# Designing a minibinder for a septum formation family protein

The target is a septum formation family protein from Cellulomonas dongxiuzhuiae.

Target sequence: MERTSRTRRGTPPRGLRRPGAPVLAAVVALGVTGCSWFGGDGTTSTQVLELDVGDCVVTPEEVQAELTDVSTVPCDTTHQMEVYALVPDALDGPDAYPGADALTAFADGACAERFADYVGVDYRDSALFFTYLLPSTRGWSEGDTTVTCLATTTGEPLTASVAGSER

Starting binder: VDLDELDPKDDDFQEKAREYIEEMIERLRELMDDDDDDGGGGLFNVKHFLQQFEETEDNEQLYEFILIFQMQIASLQ

Here is the predicted structure of the unmutated complex.
């Protein structure tokens, strides 16, 4: 049964892991990557505009005048929020900033209707809550029209993704 | 009460935290021109929020709750 030889196969010869694979080294040369490693525990400083669905977010210890960056961690590391939806072109993306009232009303509806598809249960029946991050007036003028929907708690820590959790 | 005056280890933390939260809720209502539609599912459901806050006895958990609120307020700027 020569075809069974793969049962032990999983260990490439050491020569195959050439550090000279420049593509890998180039990724590492994201010396940028080195900067991200300063988290030490997987914590990364992420711009709000660059958040993706499934990102797990830690609350900042200090909130400055404008929230442009947040800390993200692996979802199995203690965190407080999880991005569950990105809603681009809020209110059809008008050129003029629509105002906080209009954006809040939009986001409340948009995030509420997307919650169950991600978490697995309607928000009114969930042990979780949602909140959202709105585009600022300055961000809007620069083309940011995206509402970021965040699943959260009343301070109870999360230690896993809430996707499909039905919590 | 200022955020930097809140220390979960202080004996008066619960009193200060409640005062801070109530002030922040009033700020939110002013920014959002609060009205009849405050029954949404977010943290803006003030009655549910205050009830959960009062039922939570862990000061560190309450402090994290305050920080979540601050993130949302900052996004409205």
């Amino acid at each position: 049964m020569e075809r069974t030889s793969r049962t032990r196969r999983g260990t490439p010869p050491r020569g195959l892991r050439r550090p000279g694979a420049p593509v890998l080294a180039a990724v590492v040369a994201l010396g940028v990557t080195g900067c991200s490693w300063f988290g030490g525990d997987g914590t990364t400083s992420t711009q709000v505009l660059e958040l993706d669905v499934g990102d797990c977010v830690v609350t900042p210890e200090e909130v400055q005048a404008e929230l442009t960056d947040v800390s993200t961690v692996p979802c199995d590391t203690t965190h407080q929020m999880e991005v569950y939806a990105l809603v681009p072109d809020a209110l059809d993306g008008p050129d003029a900033y629509p105002g906080a009232d209009a954006l809040t009303a939009f986001a409340d509806g948009a995030c509420a209707e997307r919650f169950a598809d991600y978490v697995g249960v309607d928000y009114r029946d969930s042990a979780l809550f949602f909140t959202y991050l709105l585009p600022s007036t300055r961000g809007w003028s620069e083309g940011d029209t995206t509402v970021t929907c965040l699943a959260t708690t009343t301070g109870e820590p999360l230690t896993a993704s809430v996707a499909g959790s039905e919590r | 009460v200022d955020l930097d005056e809140l220390d979960p280890k202080d004996d008066d933390f619960q009193e200060k935290a409640r005062e801070y939260i109530e002030e922040m809720i009033e700020r939110l209502r002013e920014l959002m021109d609060d009205d009849d539609d405050d029954g949404g599912g977010g943290l803006f459901n003030v009655k549910h929020f205050l009830q959960q806050f009062e039922e939570t006895e862990d000061n560190e958990q309450l402090y994290e709750f305050i920080l979540i609120f601050q993130m949302q307020i900052a996004s409205l700027q």

However plausible they seem, all structures and binding effects here are computed, not measured.

## The binder's third helix and a linking loop

Step 1. Following Ile68→Ala in helix 3, how does the binder compare with the reference, initially the starting design?

Prediction: It binds worse. Neither version settles reliably on the target, so no particular contact can be blamed for the cost of shortening this hydrophobic side chain.

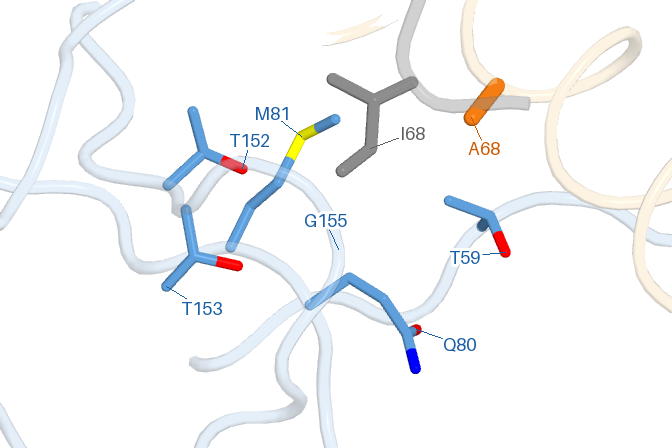
Ile68→Ala with target Thr59, Met81 and Thr152, showing the old side chain in gray, the new in orange and the target in blue. Each close-up shows one of several predicted models, with close polar atoms joined by dashes; the text goes by what most predictions agree on, which may be fewer bonds.

Step 2. Could you tell me whether Ser75→Lys, near the end of helix 3, is likely to hurt the interaction?

Prediction: Yes, it likely does. A long, positively charged side chain replaces a small hydroxyl-bearing one, but the binder's placement is uncertain with either.

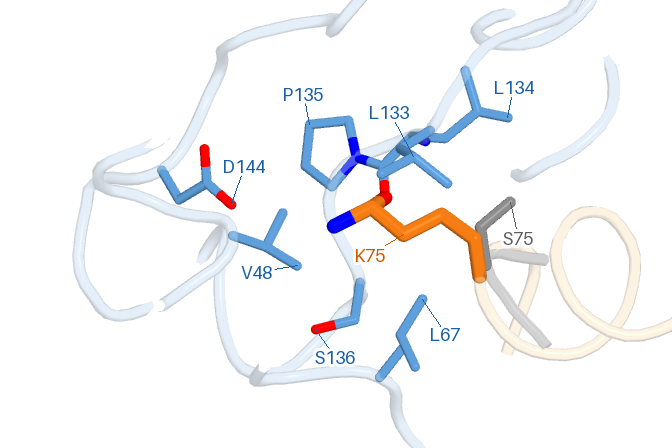
Ser75→Lys with target Leu133, Leu134 and Asp144.

Step 3. Does Ser75→Ala weaken the interaction?

Prediction: Yes, it weakens it. Alanine stays small but lacks the hydroxyl, which hints that this group matters, though there is no trustworthy pose to confirm it.

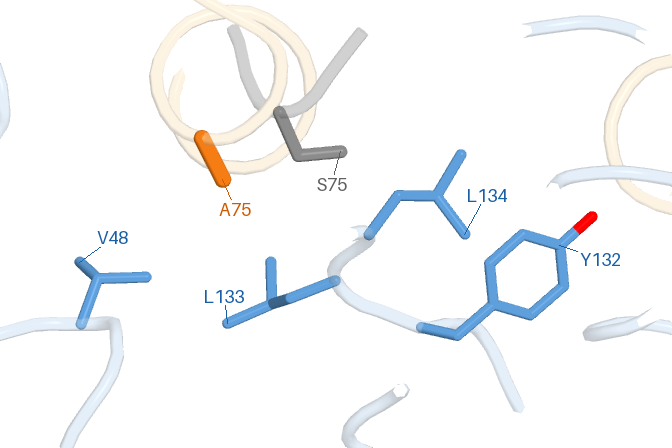
Ser75→Ala with target Tyr132, Leu133 and Leu134.

Step 4. Say whether Met71→Gln, also in helix 3, raises binding.

Prediction: It doesn't; it lowers it. Glutamine is similar in length but polar, so hydrophobic character may count here. The docking remains too uncertain to tell.

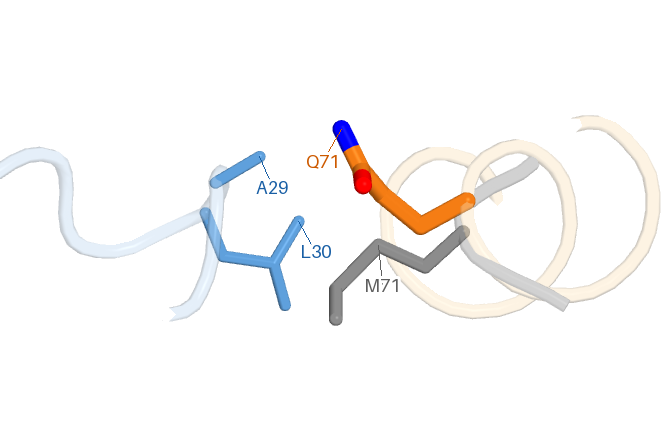
Met71→Gln with target Ala29 and Leu30, the old binder superimposed on the new pose.

Step 5. Would Asp33→Asn, in the loop after helix 1, tighten or loosen the grip?

Prediction: Neither, likely. Removing one negative charge from this acidic loop leaves the binder without a settled position, and the reference stands.

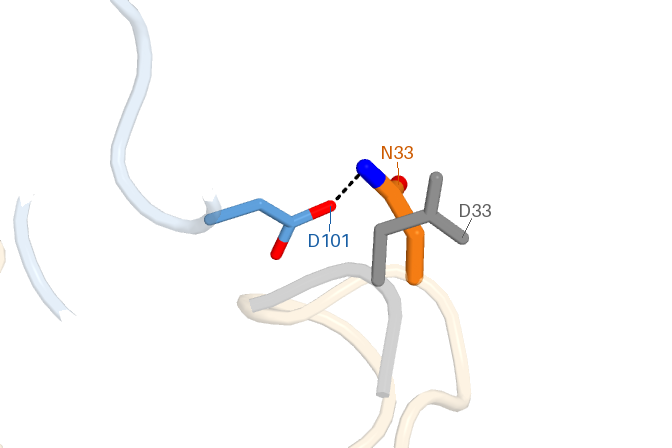
Asp33→Asn with target Asp101, the old binder superimposed on the new pose.

Step 6. Gain, loss or no change from Glu64→Lys in helix 3?

Prediction: No change. Reversing the charge produces no dependable binding mode, so the starting design remains the reference.

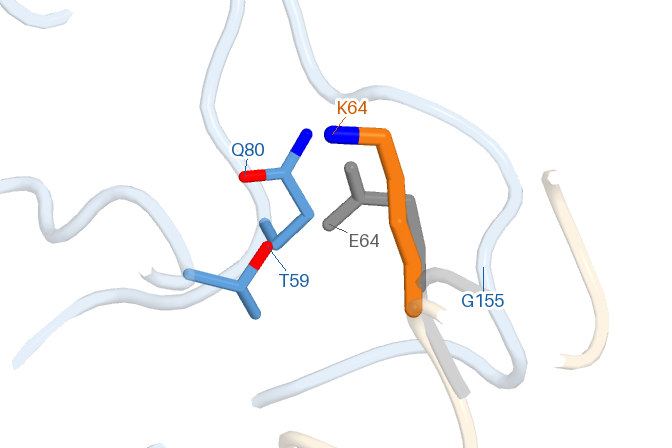
Glu64→Lys with target Thr59, Gln80 and Gly155.

Step 7. After Leu76→Gln, at the tip of helix 3, how does binding compare with the reference?

Prediction: It is better. A credible pose appears, with binder Gln76 resting against target Leu134. A polar amide may suit a partly exposed helix end better than leucine, though this contact alone does not explain the gain. This design becomes the reference.

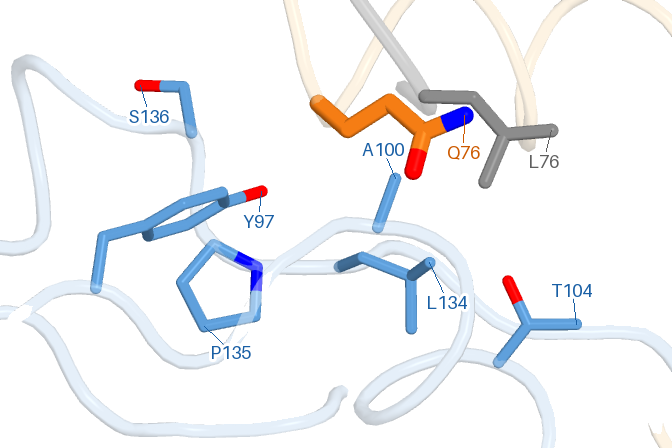
Leu76→Gln with target Ala100, Thr104 and Leu134.

Step 8. Is Gln70→Lys in helix 3 likely to hurt the interaction?

Prediction: No, it probably stays the same. Both side chains lie against target Val63, but lysine drops the hydrogen bond to the backbone of target Gln64. Binder Gln77 also leaves target Ala65 and Glu66, and binder Ile68 leaves target Thr59. These contacts seem dispensable in this design. Gln70 stays.

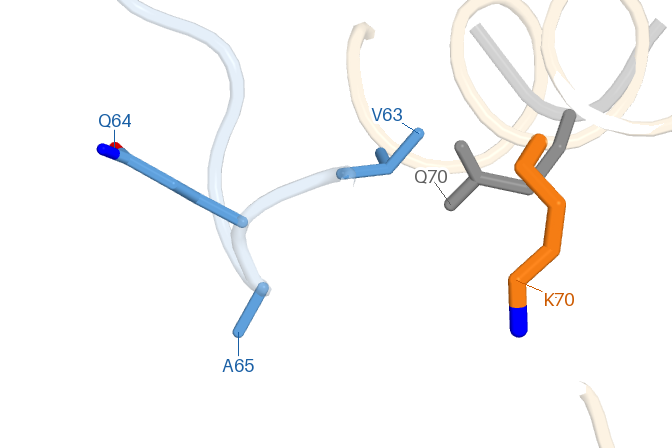
Gln70→Lys with target Val63, Gln64 and Ala65.

## The start of helix 2 and the face of helix 3

Step 9. Does Gly42→Leu, near the start of helix 2, weaken the interaction?

Prediction: Yes, it does. The glycine's backbone hydrogen-bonds to target Asp108, whereas the leucine finds no lasting partner. Far away, the backbone hydrogen bond between binder Ala74 and target Leu67 also goes, suggesting that the binder as a whole sits differently. The mutation is set aside.

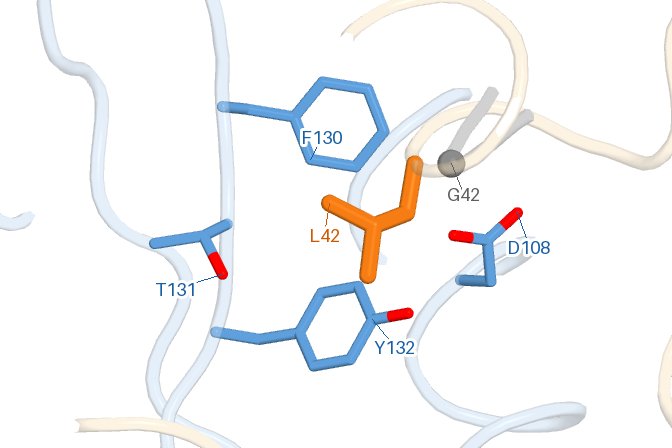
Gly42→Leu with target Asp108, Phe130 and Tyr132.

Step 10. Say whether Gly40→Ala, Glu64→Ser, Ile68→Leu and Gln77→Arg together raise binding.

Prediction: They don't; they lower it sharply, and no reliable pose remains. In the reference, binder Gly40, in the loop, only grazes target Asp108 and Tyr123. Binder Glu64 hydrogen-bonds to target Thr59, binder Ile68 nestles against target Thr59, Met81 and Thr152, and the binder's terminal Gln77 meets target Ala65 and Glu66. Shortening the glutamate or moving the isoleucine's branch could spoil that fit, but no single mutation can be blamed.

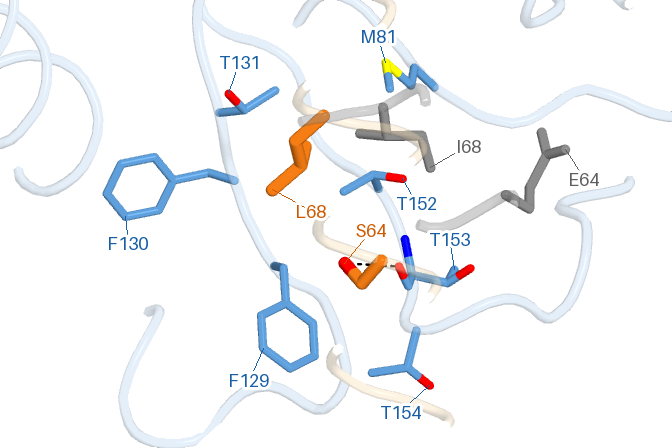
Ile68→Leu and Glu64→Ser with target Met81, Thr131, Thr152 and Thr154.

Step 11. Would Met32→Glu, Gly41→Pro, Gly42→Leu and Leu67→Thr together tighten or loosen the grip?

Prediction: Tighten it greatly. Binder Pro41 gives up glycine's backbone hydrogen bond to target Asp108 and instead presses against target Asp108, Ala112, Tyr123 and Phe130. Binder Leu42 retains its own backbone bond to Asp108 and reaches target Tyr132.

In helix 3, binder Thr67 sits against target Thr59, where leucine only brushed target Pro60 and Val63. In the loop, Glu32 lets go of target Thr104, Ala105 and Asp108, which the methionine touched.

Proline suits a helix's first turn, and replacing flexible glycines may hold this end in shape. Credit belongs to the group, however, and since Gly42→Leu hurts alone, its effect appears to depend on context. All four mutations enter the reference.

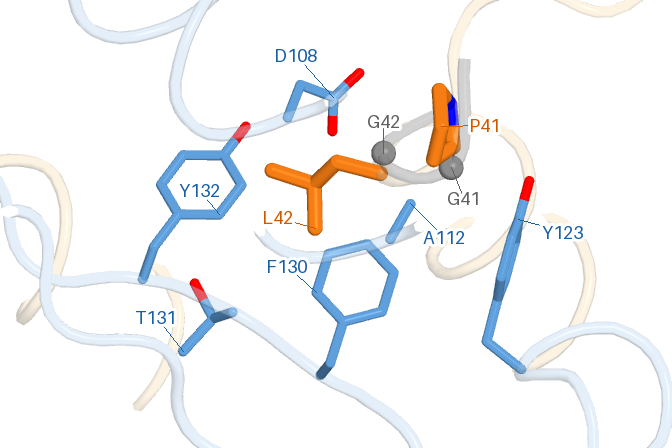
Gly41→Pro and Gly42→Leu with target Asp108, Ala112, Tyr123, Phe130 and Tyr132.

Step 12. Gain, loss or no change from Glu64→Leu in helix 3?

Prediction: Loss. The glutamate touches target Thr154 and hydrogen-bonds to the backbone of target Gly155. Leucine cannot make that bond and turns toward target Thr59 and Gln80, while binder Gln61 loses its hydrogen bond to target Thr154. Extra packing by binder Ile68 and Met71 does not compensate. This polar edge may prefer a long polar side chain, consistent with lysine's neutral result in the starting design. Glu64 stays.

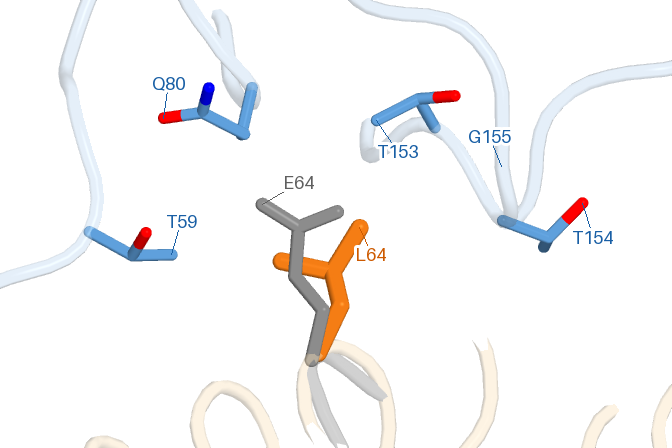
Glu64→Leu with target Thr59, Gln80, Thr154 and Gly155.

## Helix 2 along the target's Phe129 strand

Step 13. Following Phe49→Arg in helix 2, how does the binder compare with the reference?

Prediction: It binds better. Arginine preserves the contact with target Phe129 and adds a hydrogen bond to the backbone of target Phe130, a bond that binder Asn45 relinquishes. Binder Leu42 moves from target Tyr132 to Ala105 and Asp108, and binder Leu3 reaches target Ala65. Arginine probably fits because its long stem can lie along an aromatic ring while its tip donates a hydrogen bond. This is the new reference.

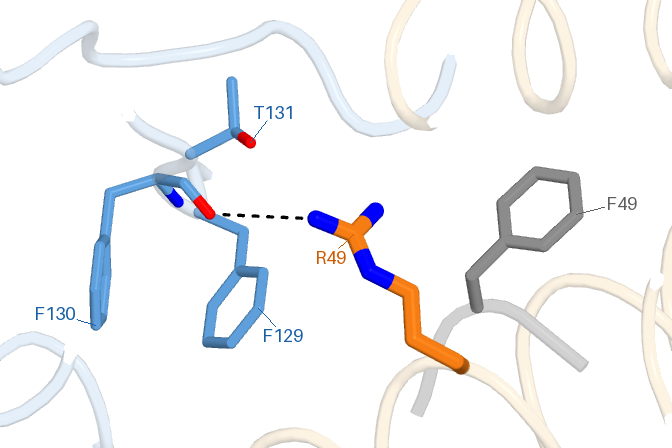
Phe49→Arg with target Phe129, Phe130 and Thr131, the old binder superimposed on the new pose.

Step 14. Could you tell me whether Asn45→Gln in helix 2 is likely to hurt?

Prediction: Yes, badly. Asparagine hydrogen-bonds to target Asp108 while touching target Phe129. Glutamine, one carbon longer, bonds to the backbone of target Phe130 instead and lies against target Tyr123, Phe129 and Phe130. Binder Leu42 loses its packing on target Ala105 and Asp108. The shorter amide seems to have the reach that Asp108 needs, so Asn45 stays.

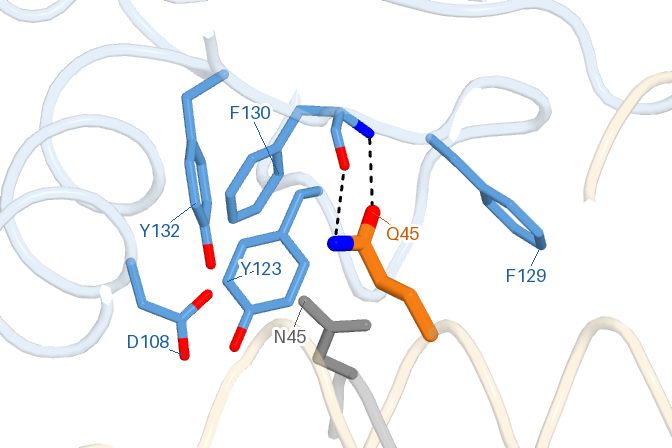
Asn45→Gln with target Asp108, Tyr123, Phe129 and Phe130.

## Across both contact helices

Step 15. Do Pro41→Phe, Gln61→Arg, Ile68→Thr and Ser75→Asp together weaken the interaction?

Prediction: Yes, severely, and the binder no longer docks convincingly. In the reference, binder Pro41 fits against target Asp108 and Ala112, while binder Gln61 scarcely meets target Gly155. Binder Ile68 covers target Thr59 and Met81, and binder Ser75 touches target Leu133 and hydrogen-bonds to the backbone of Leu134. Added bulk at 41, polarity at 68 or charge at 75 could each be costly, but their effects cannot be separated.

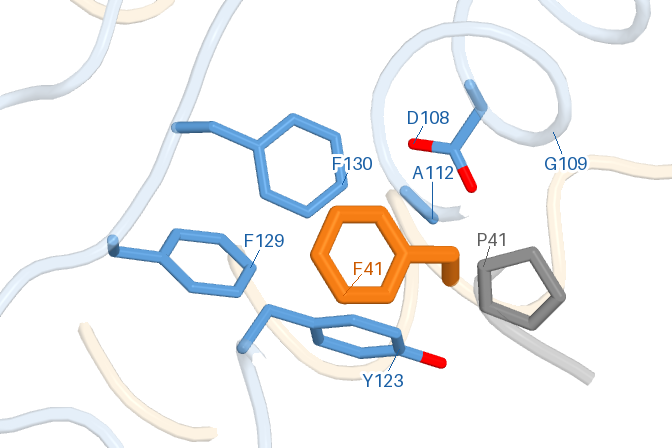
Pro41→Phe with target Asp108, Ala112 and Tyr123, the variant superimposed on the earlier design's pose.

Step 16. Say whether Leu3→Met, Leu42→Met, Tyr63→Asp and Ala74→Leu together raise binding.

Prediction: They don't; they lower it greatly, and the pose shifts. Binder position 3 loses target Val63 and Ala65, and binder position 63 loses target Glu62 and Val63, including a hydrogen bond to the latter's backbone. Binder Leu74 touches only target Val63, without alanine's backbone pairing to target Leu67.

Binder Met42 keeps the backbone bond to target Asp108 but swings toward target Phe130, Thr131 and Tyr132, and binder Asn45 loses its bond to Asp108. A loosened hold on the target's Glu62 to Leu67 loop may underlie the drop, though no mutation is isolated. The reference stands.

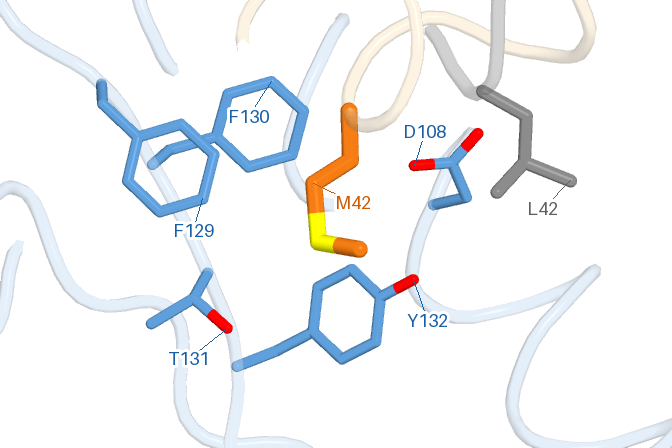
Leu42→Met with target Asp108, Phe130 and Tyr132, the old binder superimposed on the new pose.

Step 17. Would Ser75→Tyr in helix 3 tighten or loosen the grip?

Prediction: Loosen it greatly. Tyrosine spreads over target Val48, Leu67, Leu133 and Leu134 and hydrogen-bonds to target Asp144, but forfeits serine's bond to the Leu134 backbone. Binder Leu3 and Leu42 also lose their previous packing, as though the ring pushes the binder out of place. Taken with the lysine and alanine results, this suggests the site needs a side chain both small and able to hydrogen-bond. Ser75 stays.

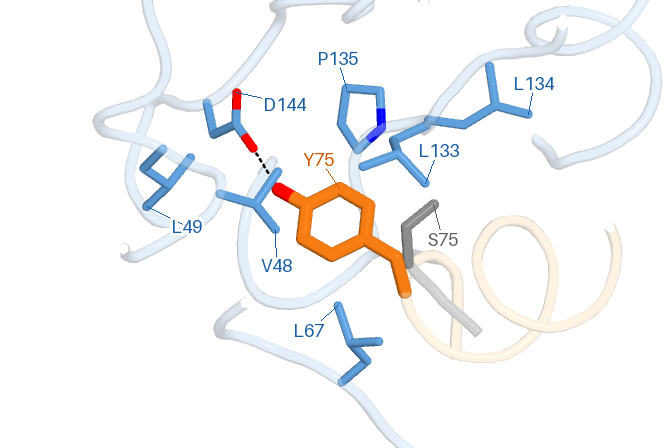
Ser75→Tyr with target Val48, Leu67, Leu133, Leu134 and Asp144.

Step 18. Gain, loss or no change from Asp38→Asn, Arg49→Tyr, Met71→Ala and Ala74→Arg together?

Prediction: A large loss, leaving no dependable pose. Binder Asp38, in the loop, has no stable partner in the reference, but the others do. Binder Arg49 bonds to the backbone of target Phe130, binder Met71 fills the hydrophobic patch of target Pro60, Leu67, Met81 and Leu133, and binder Ala74 tucks against target Gln64, Glu66 and Leu67. Emptying that patch and crowding the loop are plausible causes, neither tested alone.

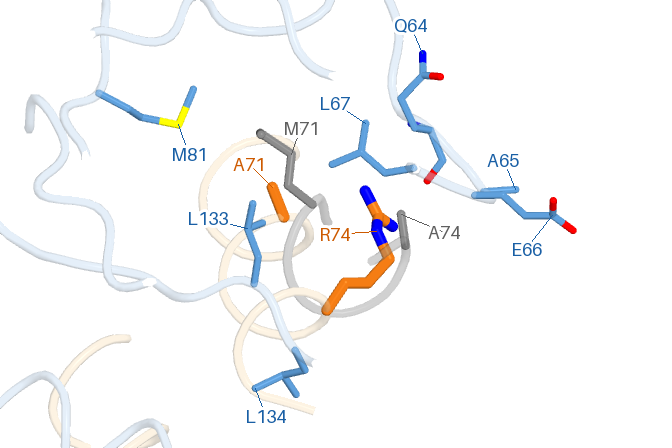
Met71→Ala and Ala74→Arg with target Glu66, Leu67, Met81 and Leu133, the variant superimposed on the earlier design's pose.

## The whole interface

The best design is the one from step 13, carrying Met32→Glu, Gly41→Pro, Gly42→Leu, Phe49→Arg, Leu67→Thr and Leu76→Gln. It is predicted to bind far better than the starting design, with a well-defined interface.

Final binder: VDLDELDPKDDDFQEKAREYIEEMIERLRELEDDDDDDGGPLLFNVKHRLQQFEETEDNEQLYEFITIFQMQIASQQ

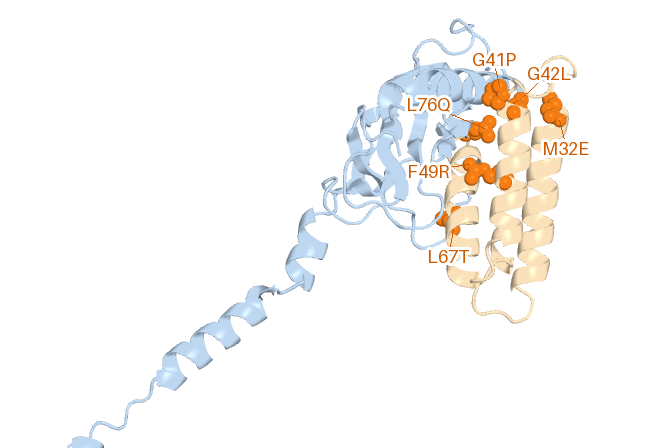
The final complex, with the target in pale blue, the binder in pale orange and side chains that differ from the start as orange spheres.

The predictions favor a binder that holds two regions. Helix 2 spans target Asp108 and Phe129, using compact Pro41 alongside Leu42, whose backbone bonds to Asp108. It needs the short amide of Asn45 for Asp108 and benefits from Arg49, which both packs and hydrogen-bonds along the strand. Binder Phe44 and His48 add ring contacts with target Phe129.

On helix 3, the predictions favor hydrophobic Ile68 and Met71 over target Met81 and its neighbors, with polar Glu64 at the edge. Binder Tyr63, Thr67 and small Ala74 follow the target's Thr59 to Leu67 loop, although they change only in groups and their individual roles are less certain. Small, hydroxyl-bearing Ser75 and polar Gln76 meet target Leu134.

The predictions argue against lengthening Asn45, shrinking Ile68, making Met71 polar, putting leucine at 64, or giving Ser75 a bulky or hydroxyl-free replacement. On this target, extra contacts appear to be a poor trade when they displace a well-placed hydrogen bond.